# Single Substitutions in a Nanobody Against Acyl Carrier Protein

The target is acyl carrier protein from *Clostridium perfringens*, and the binder is a nanobody. Residues are numbered sequentially along each chain, not by an antibody scheme.

Target sequence: MNKKEILVEVQNIFKKLGVDYEEFSVLTNNPELDSLMLMSIIVELEVTFDIEIPEEYLNEDFFLSLDNIVDNIFNIMNCQNNED

Starting nanobody sequence: QVQLQESGGGLVQPGGSLRLSCAASGDISNIESVGWYRQAPGHQRELVAVKIYESYTKYTESVKGRFTISRDNARKMVYLQMNSLKPEDTAVYYCNAVERLSRGGGIILERYWGQGTQVTVSS

Modelled complex:
């Protein structure tokens, strides 16, 4: 799964959760990113990509931008998954 | 079922410090996020700090560098160390936890709140 395909799925997750990633920075200053929403995003990413996000990936930089989320998911999938 | 109870609030002078404690009871084995929120009179409740697992921590900008969230799973405690307190930190502080009831499919997230503890920063 390439990064472009990952980006599309991440965007679908944000739409599902009601996070407006185009108007609000999901990323640094989004007021919608409280504890429940952050956990919801993490859970949806793990389910969608069939991964377990390692705790060391879950830092402030993980949610810095859509590109950072995509890059981290890409790296985790290459380390954990043999195929889709 | 999880219950949360805050303690450690009180009256403190500007520049002072307080440590808030939150005792959790019940089955905490699936509590994956803990946090602190606050609400001043006439304002909406706002996030102060959140901790997810042991590695992710987020603070609202106005408290960065002054407040530290920590978690002790063995003692079932969550803490908020508050240093360099300012009058604008005056609020009721609420402990929060998020429980994950499924990881691999059928996801249920449950949010729990404490009853709040008053912090007053004034001369």
């Amino acid at each position: 799964m390439n990064k472009k395909e990952i980006l599309v799925e991440v965007q679908n997750i944000f739409k599902k959760l009601g996070v407006d990633y185009e108007e609000f920075s999901v990323l640094t200053n989004n007021p919608e990113l409280d504890s429940l929403m952050l956990m919801s995003i993490i859970v949806e990413l793990e389910v969608t990509f069939d991964i377990e996000i390692p705790e060391e990936y879950l830092n402030e930089d993980f949610f810095l931008s859509l590109d950072n989320i995509v890059d981290n998911i890409f790296n985790i999938m290459n380390c954990q998954n043999n195929e889709d | 079922q999880v219950q949360l109870q805050e303690s450690g609030g009180g009256l403190v002078q500007p520049g002072g410090s307080l440590r808030l404690s939150c005792a959790a009871s019940g089955d905490i084995s699936n509590i994956e996020s803990v946090g602190w929120y606050r609400q001043a009179p006439g304002h909406q409740r706002e996030l102060v700090a959140v901790k997810i697992y042991e590695s992710y921590t987020k603070y609202t900008e106005s408290v960065k560098g002054r407040f530290t969230i920590s978690r002790d799973n063995a003692r079932k405690m969550v803490y908020l160390q508050m240093n360099s307190l300012k009058p604008e930190d005056t609020a009721v502080y609420y402990c929060n936890a998020v429980e994950r009831l499924s990881r691999g499919g059928g996801i249920i997230l449950e949010r729990y709140w404490g009853q709040g503890t008053q912090v007053t920063v004034s001369s």

Nothing here was measured in a laboratory: the structures and the effects of each substitution alike are computed by a structure prediction model.

## 1. Ser33→Ala

The first design replaces Ser33, in the binder's CDR1, with alanine, and the calculation favors it. In the starting nanobody, Ser33 lies against the target's Met39 without making a hydrogen bond to the target. Ala33 keeps that contact, and the binder's Tyr37 gains a hydrogen bond to the target's Asp34. A likely reason is that a small nonpolar side chain suits the greasy surface of Met39 better than a hydroxyl does. Ala33 becomes part of the working design.

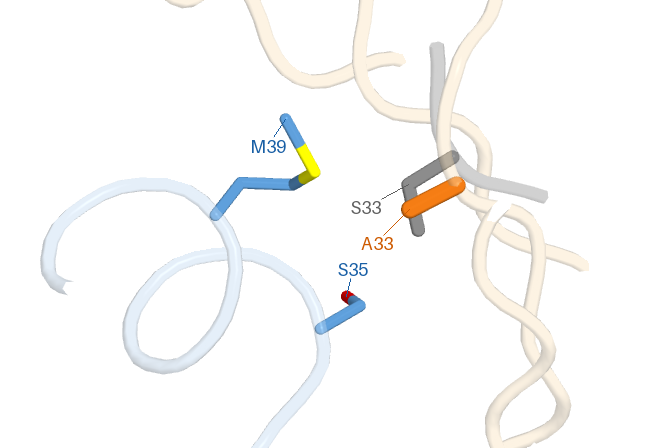
Close-up of Ser33→Ala, with the old side chain in gray, the new one in orange and the target's Ser35 and Met39 in blue. The close-ups each come from a single predicted structure, whose polar contacts are dashed; only those that persist from model to model count as bonds in the text.

## 2. Tyr56→Lys

Tyr56, in the binder's CDR2, becomes lysine. The substitution is strongly disfavored, and the working design stays as it is. Tyr56 packs against the target's Leu38, Glu60 and Phe63, while its backbone pairs with that of the target's Leu58. With lysine, the model no longer settles on a reliable placement, so there are no new contacts to compare. Lysine could in principle attract Glu60, but it has no aromatic ring to cover Leu38 and Phe63, which probably matters more.

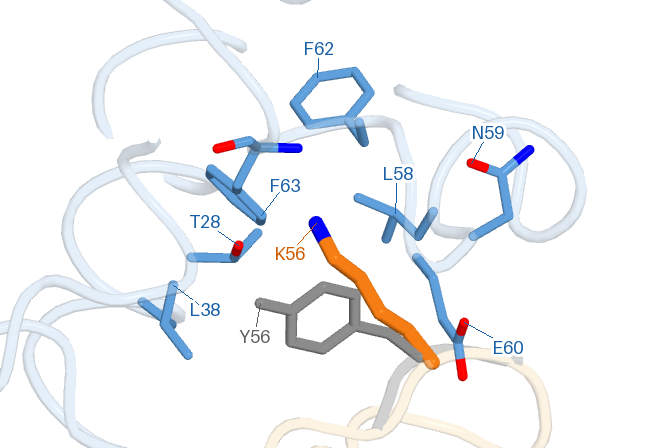
Close-up of Tyr56→Lys, the variant laid onto the earlier design's pose, with the target's Thr28, Leu38, Leu58, Asn59, Glu60, Phe62 and Phe63.

## 3. Ala33→Ile

This design returns to CDR1 and exchanges the new Ala33 for isoleucine. The modelled interaction gets much weaker, and alanine is retained. Ala33 rests against the target's Met39; with isoleucine, the prediction offers no trustworthy binding arrangement. Isoleucine is as nonpolar as alanine, so polarity cannot be the problem. Its bulk probably is: the space beside Met39 seems to accept a small side chain but not a branched, larger one.

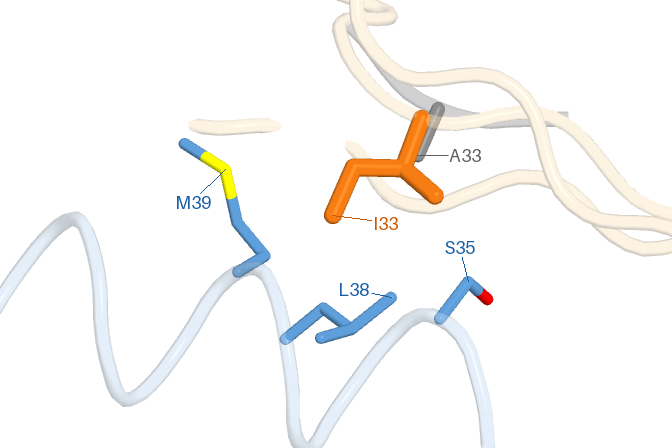
Close-up of Ala33→Ile, with the target's Ser35, Leu38 and Met39.

## 4. Val98→Gly

Val98, in the binder's CDR3, is cut back to glycine, a change the calculation disfavors strongly. The working design is unchanged. Val98 packs against three target residues: Ser35, Leu36 and Met39. Glycine has no side chain with which to replace those contacts, and the model loses confidence in how the two proteins fit together. The missing nonpolar surface is the simplest explanation, although glycine's added backbone flexibility could also contribute.

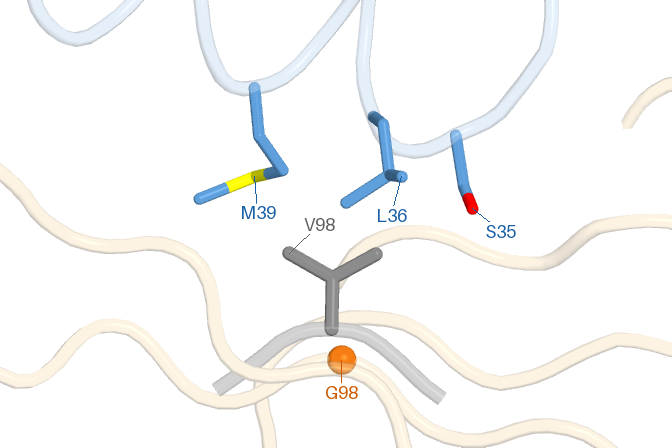
Close-up of Val98→Gly, with the target's Ser35, Leu36 and Met39.

## 5. Val98→Ser

The same CDR3 position now receives serine. Again the predicted interaction is far weaker, and Val98 remains. Where valine covers the target's Ser35, Leu36 and Met39, serine keeps only marginal contact with Met39, and the nanobody takes up a different pose. Serine does have a side chain, but a small, polar one, so this result suggests that position 98 needs nonpolar bulk and not merely something to fill the gap.

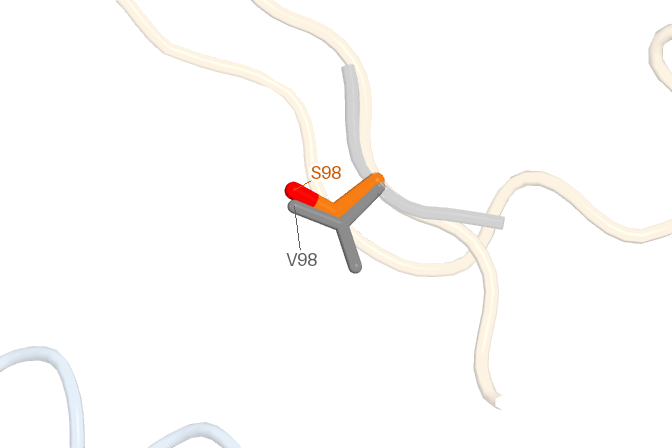
Close-up of Val98→Ser, the old binder laid onto the new pose; no target residue is close enough to be drawn.

## 6. Val50→Gln

Val50, in the binder's CDR2, is changed to glutamine. The substitution is disfavored, plainly though not drastically, and is not carried forward. Valine simply packs on the target's Ser35. Glutamine does more at first sight: its side chain hydrogen-bonds to the backbone of the target's Leu33 and Ser35 and also packs on Asp34 and Ser35. Yet the binder's Tyr37 loses its packing on Asp34 and its hydrogen bonds to both the backbone and the side chain of Ser35. The larger polar side chain appears to gain its contacts at a neighbor's expense.

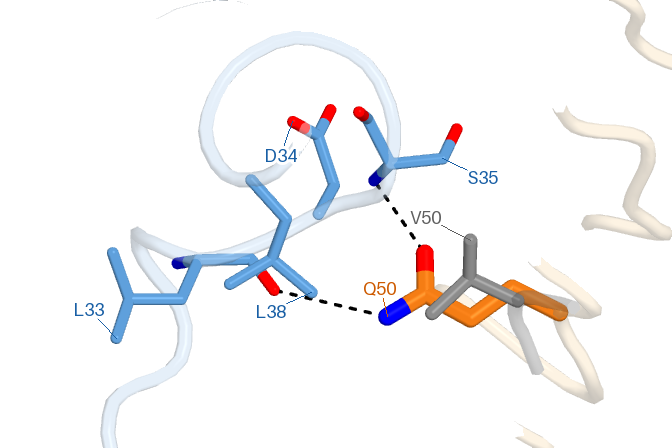
Close-up of Val50→Gln, with the target's Leu33, Asp34, Ser35 and Leu38.

## 7. Asn96→Arg

In CDR3, Asn96 gives way to arginine, and the calculation disfavors the change strongly. The working design keeps asparagine, whose side chain hydrogen-bonds to the target's Ser35. No dependable pose emerges with arginine, so the fate of that bond cannot be read directly. Arginine can also form hydrogen bonds, and the target's Asp34 is nearby to attract its charge. The more likely difficulty is size, since a long side chain replaces a compact one.

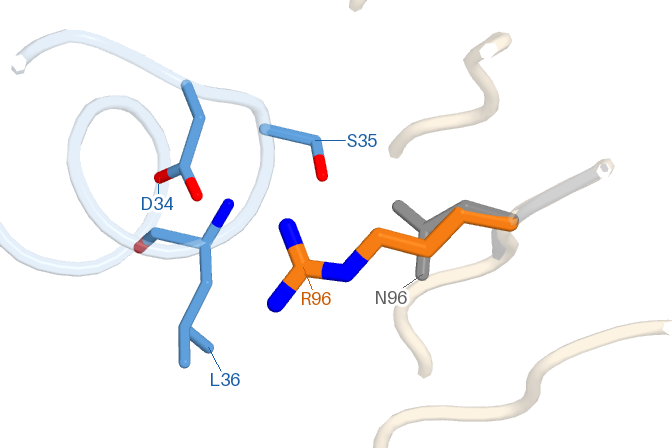
Close-up of Asn96→Arg, the variant laid onto the earlier design's pose, with the target's Asp34, Ser35 and Leu36.

## 8. Tyr56→Thr

Threonine takes the place of Tyr56 in CDR2. The modelled interaction weakens greatly, and tyrosine stays. As before, the residue being replaced packs on the target's Leu38, Glu60 and Phe63 and pairs through its backbone with Leu58. Threonine is uncharged, but it too leaves the model without a confident arrangement. Lysine's failure here therefore need not be a matter of charge; loss of the broad aromatic ring is an explanation that fits both.

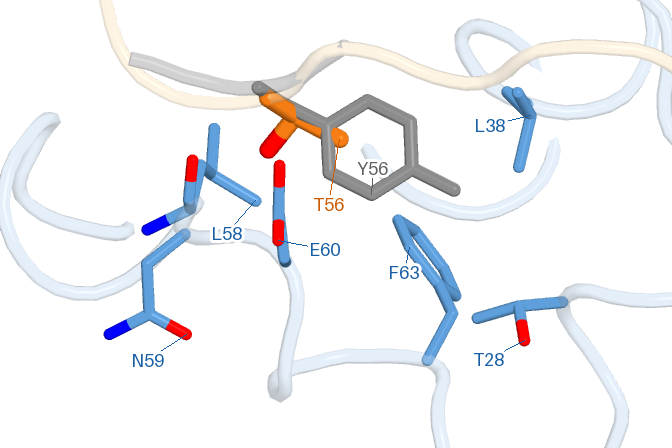
Close-up of Tyr56→Thr, the variant laid onto the earlier design's pose, with the target's Thr28, Leu38, Leu58, Asn59, Glu60 and Phe63.

## 9. Val50→Asp

At position 50 in CDR2, valine is replaced by aspartate. The calculation sees essentially no difference, so the working design keeps valine. Asp50 still packs on the target's Ser35 and adds hydrogen bonds to its side chain and backbone, while the binder's Ile52 also comes to rest on Ser35. In exchange, Ala33 loses Met39, and Tyr37 loses its packing on Asp34 and its bond to the Ser35 backbone. These gains and losses may roughly cancel.

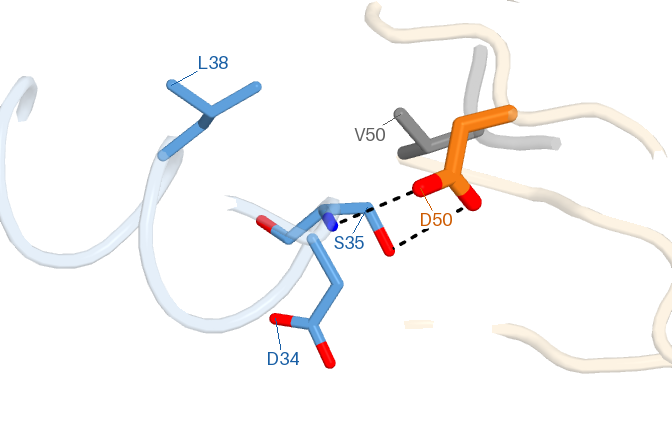
Close-up of Val50→Asp, with the target's Asp34, Ser35 and Leu38.

## 10. Tyr53→Arg

Tyr53, in the binder's CDR2, becomes arginine, and the modelled interaction gets stronger. Tyrosine packs on the target's Glu55 and Leu58; arginine instead forms a salt bridge with Glu46. Nearby, the binder's Ser55 gains packing and hydrogen bonds with Glu55, but its side chain gives up a bond to the backbone of Leu58. The binder's Leu47 also loses contact with Asp34. A positive charge facing an acidic patch is the likeliest source of the benefit. Arg53 joins Ala33 in the working design.

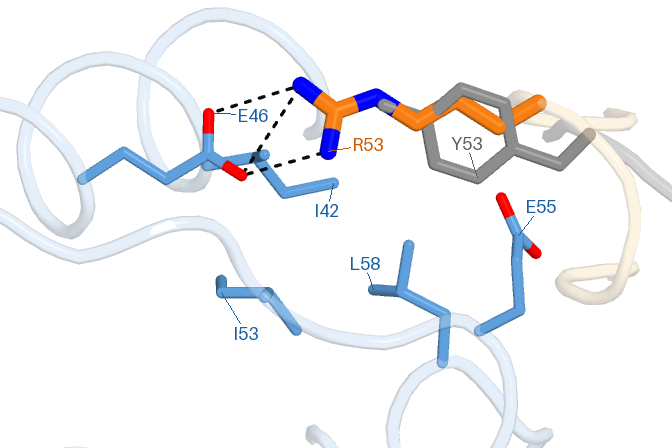
Close-up of Tyr53→Arg, with the target's Ile42, Glu46, Ile53, Glu55 and Leu58.

## 11. Tyr56→Asp

Here Tyr56 of CDR2 is exchanged for aspartate. The calculation disfavors this strongly, and the working design does not change. In that design, Tyr56 touches the target's Leu38, Leu58, Asn59, Glu60 and Phe63 and keeps its backbone pairing with Leu58. With aspartate, the predicted complex loses its definition. The aromatic ring is gone once more, and a negative charge now sits in a region that contains the target's Glu60, where repulsion probably adds to the cost.

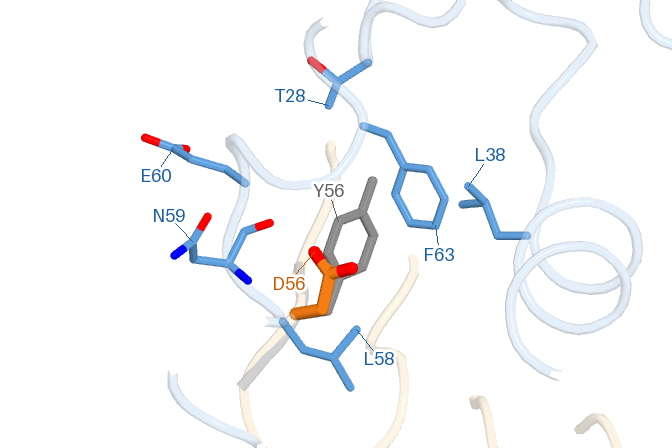
Close-up of Tyr56→Asp, the variant laid onto the earlier design's pose, with the target's Thr28, Leu38, Leu58, Asn59, Glu60 and Phe63.

## 12. Lys58→Ala

Lys58, at the end of CDR2, is shortened to alanine. The predicted interaction becomes weaker, and lysine is kept. Its side chain hydrogen-bonds to the backbone of the target's Thr28, Asn30 and Leu33, whereas alanine has no lasting contact with the target. The binder's Tyr56 also loses Leu38, although Arg53 gains packing on Leu58. Alanine cannot make side-chain hydrogen bonds, which readily accounts for the direction of the result.

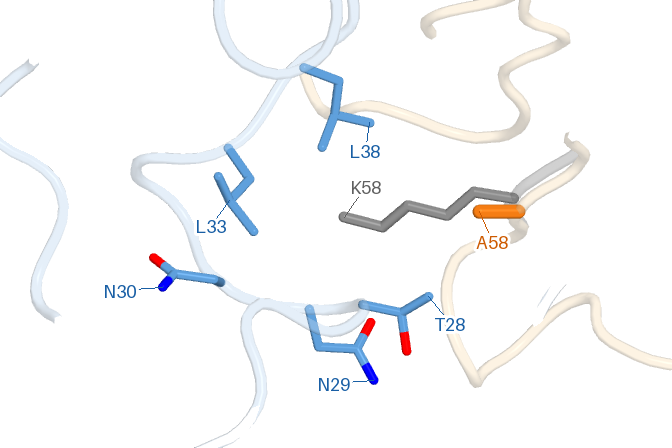
Close-up of Lys58→Ala, with the target's Thr28, Asn29, Asn30, Leu33 and Leu38.

## 13. Arg111→Asp

Late in CDR3, Arg111 is swapped for aspartate, and the calculation barely distinguishes the two. Arginine is retained. It forms a salt bridge with the target's Asp34, hydrogen-bonds to Ser35 and packs on Leu36; aspartate only grazes Leu36. Tyr56 also loses Leu38, and Lys58 loses its bond to the backbone of Asn30. So many losses would suggest a weaker interaction, and the contacts do not explain why none is predicted.

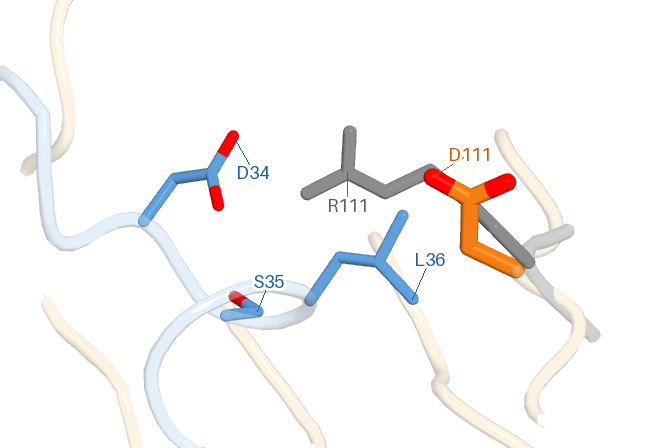
Close-up of Arg111→Asp, with the target's Asp34, Ser35 and Leu36.

## 14. Leu109→Thr

Leu109, in the binder's CDR3, becomes threonine. This is strongly disfavored, and leucine remains in place. Leu109 packs on the target's Leu36, Met39, Ser40 and Val43. Threonine keeps Met39 and gains a hydrogen bond to Ser40, but its packing on Leu36 and Val43 disappears, and Lys58 loses its bond to the Asn30 backbone. One polar contact seems a poor trade for nonpolar cover over a mostly greasy surface.

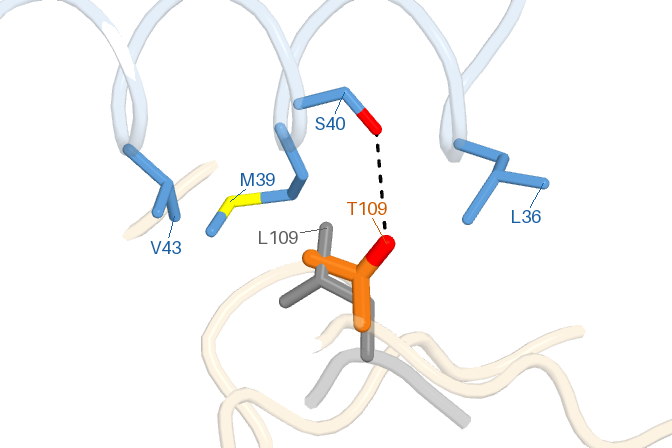
Close-up of Leu109→Thr, with the target's Leu36, Met39, Ser40 and Val43.

## 15. Ile31→Val

In CDR1, Ile31 is trimmed to valine. The modelled interaction is practically unchanged, and isoleucine stays. Neither side chain has a steady contact with the target. The two are also closely similar, both branched and nonpolar, so a neutral result is unsurprising.

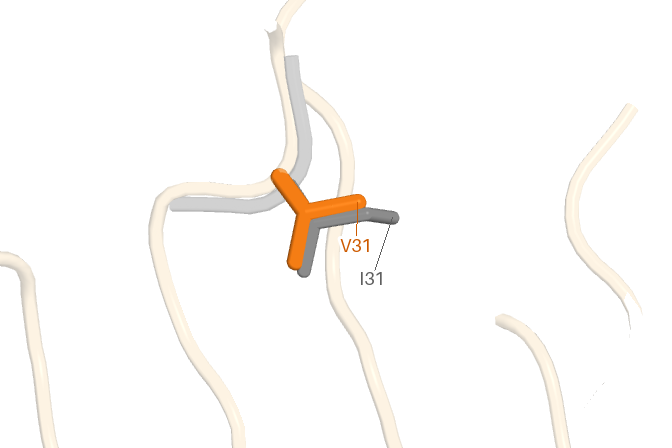
Close-up of Ile31→Val; no target residue is close enough to be drawn.

## 16. Leu109→Tyr

Tyrosine now replaces Leu109 in CDR3, and the predicted interaction becomes much weaker. The working design keeps leucine. Unlike threonine, tyrosine still packs on all four of leucine's target neighbors: Leu36, Met39, Ser40 and Val43. The recorded loss is elsewhere, where the binder's Arg100 no longer forms its salt bridge with the target's Glu46. That alone may not account for so large an effect; the larger ring may also fit poorly.

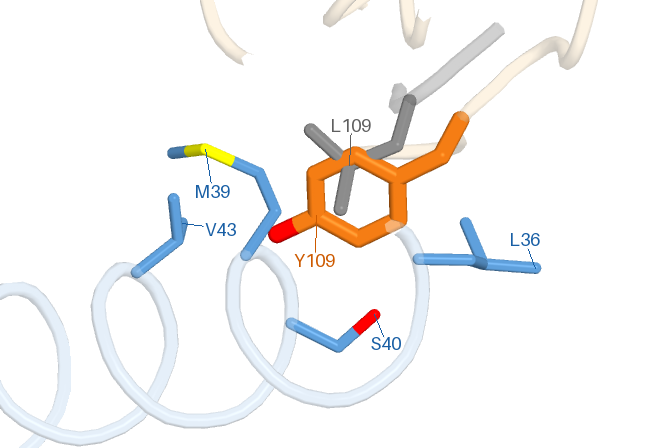
Close-up of Leu109→Tyr, with the target's Leu36, Met39, Ser40 and Val43.

## 17. Arg111→Glu

Arg111 of CDR3 is changed to glutamate, which the calculation favors. Glutamate keeps the packing on the target's Leu36 but gives up arginine's salt bridge with Asp34 and its hydrogen bond to Ser35. The contacts do not explain the improvement, since placing a negative charge near Asp34 would ordinarily be expected to cost something. Glu111 nevertheless enters the working design, alongside Ala33 and Arg53.

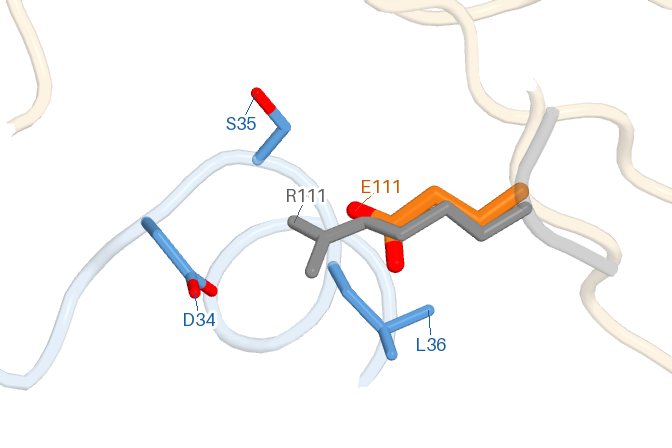
Close-up of Arg111→Glu, with the target's Asp34, Ser35 and Leu36.

## 18. Tyr56→Ile

Isoleucine is placed at position 56 in CDR2. The change is strongly disfavored, and Tyr56 stays. Isoleucine preserves the backbone pairing with the target's Leu58 and still packs on Leu58, Asn59 and Phe63, but contact with Leu38 and Glu60 is lost. The binder's Ser55 also loses its backbone hydrogen bond to Glu55. Nonpolar character alone is apparently not enough here; the reach of an aromatic ring seems to be needed.

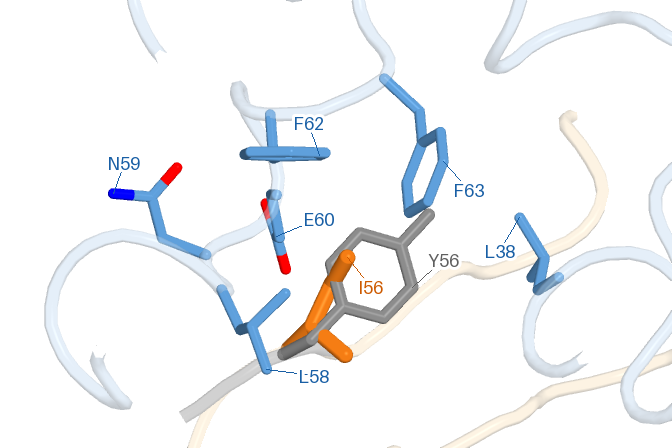
Close-up of Tyr56→Ile, with the target's Leu38, Leu58, Asn59, Glu60, Phe62 and Phe63.

## The best design

The best design is the one that carries Ser33→Ala/Tyr53→Arg/Arg111→Glu. Its modelled interaction is far stronger than that of the starting nanobody, and its predicted interface is confident.

Final nanobody sequence: QVQLQESGGGLVQPGGSLRLSCAASGDISNIEAVGWYRQAPGHQRELVAVKIRESYTKYTESVKGRFTISRDNARKMVYLQMNSLKPEDTAVYYCNAVERLSRGGGIILEEYWGQGTQVTVSS

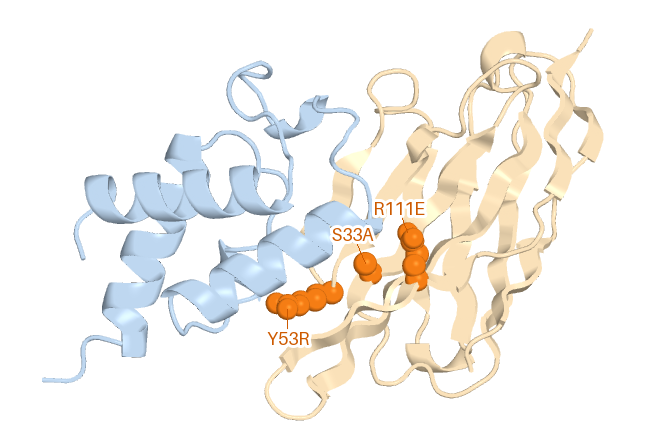
The whole final complex, with the target in pale blue, the binder in pale orange and the side chains that differ from the start as orange spheres.

## What this target wants from a binder

The predictions favor a nonpolar center with polar and charged contacts around it. In CDR3, Val98 and Leu109 cover the target's Leu36 and Met39, with Leu109 reaching Val43. Position 98 needs nonpolar bulk, as neither glycine nor serine suffices. Position 109 favors leucine over both a smaller polar side chain and a larger aromatic one.

Tyr56 is the clearest requirement in CDR2. Lysine, threonine, aspartate and isoleucine all fail there in the calculation, which points to an aromatic ring near Leu38, Glu60 and Phe63; other aromatic residues remain untested. Beside Met39, position 33 wants a small side chain: alanine is favored over serine, and isoleucine is strongly disfavored.

Polar contacts matter where they match the target. Lys58 reaches backbone groups in the loop around Asn30 and Leu33, and alanine cannot replace it. Asn96 meets Ser35, and arginine is a poor substitute. Arg53 pairs with Glu46, making a positive charge at that position worthwhile.

Other positions call for more caution. At position 50, aspartate matches valine while glutamine is worse, so added hydrogen bonds are no guarantee of a gain, particularly when they disturb Tyr37. At position 111, glutamate is favored over arginine, yet aspartate is not, and the contacts do not say why. Position 31 tolerates a conservative change.

Against this surface, the predictions advise against trimming or polarizing the nonpolar center, crowding Met39, or giving up the aromatic ring at position 56.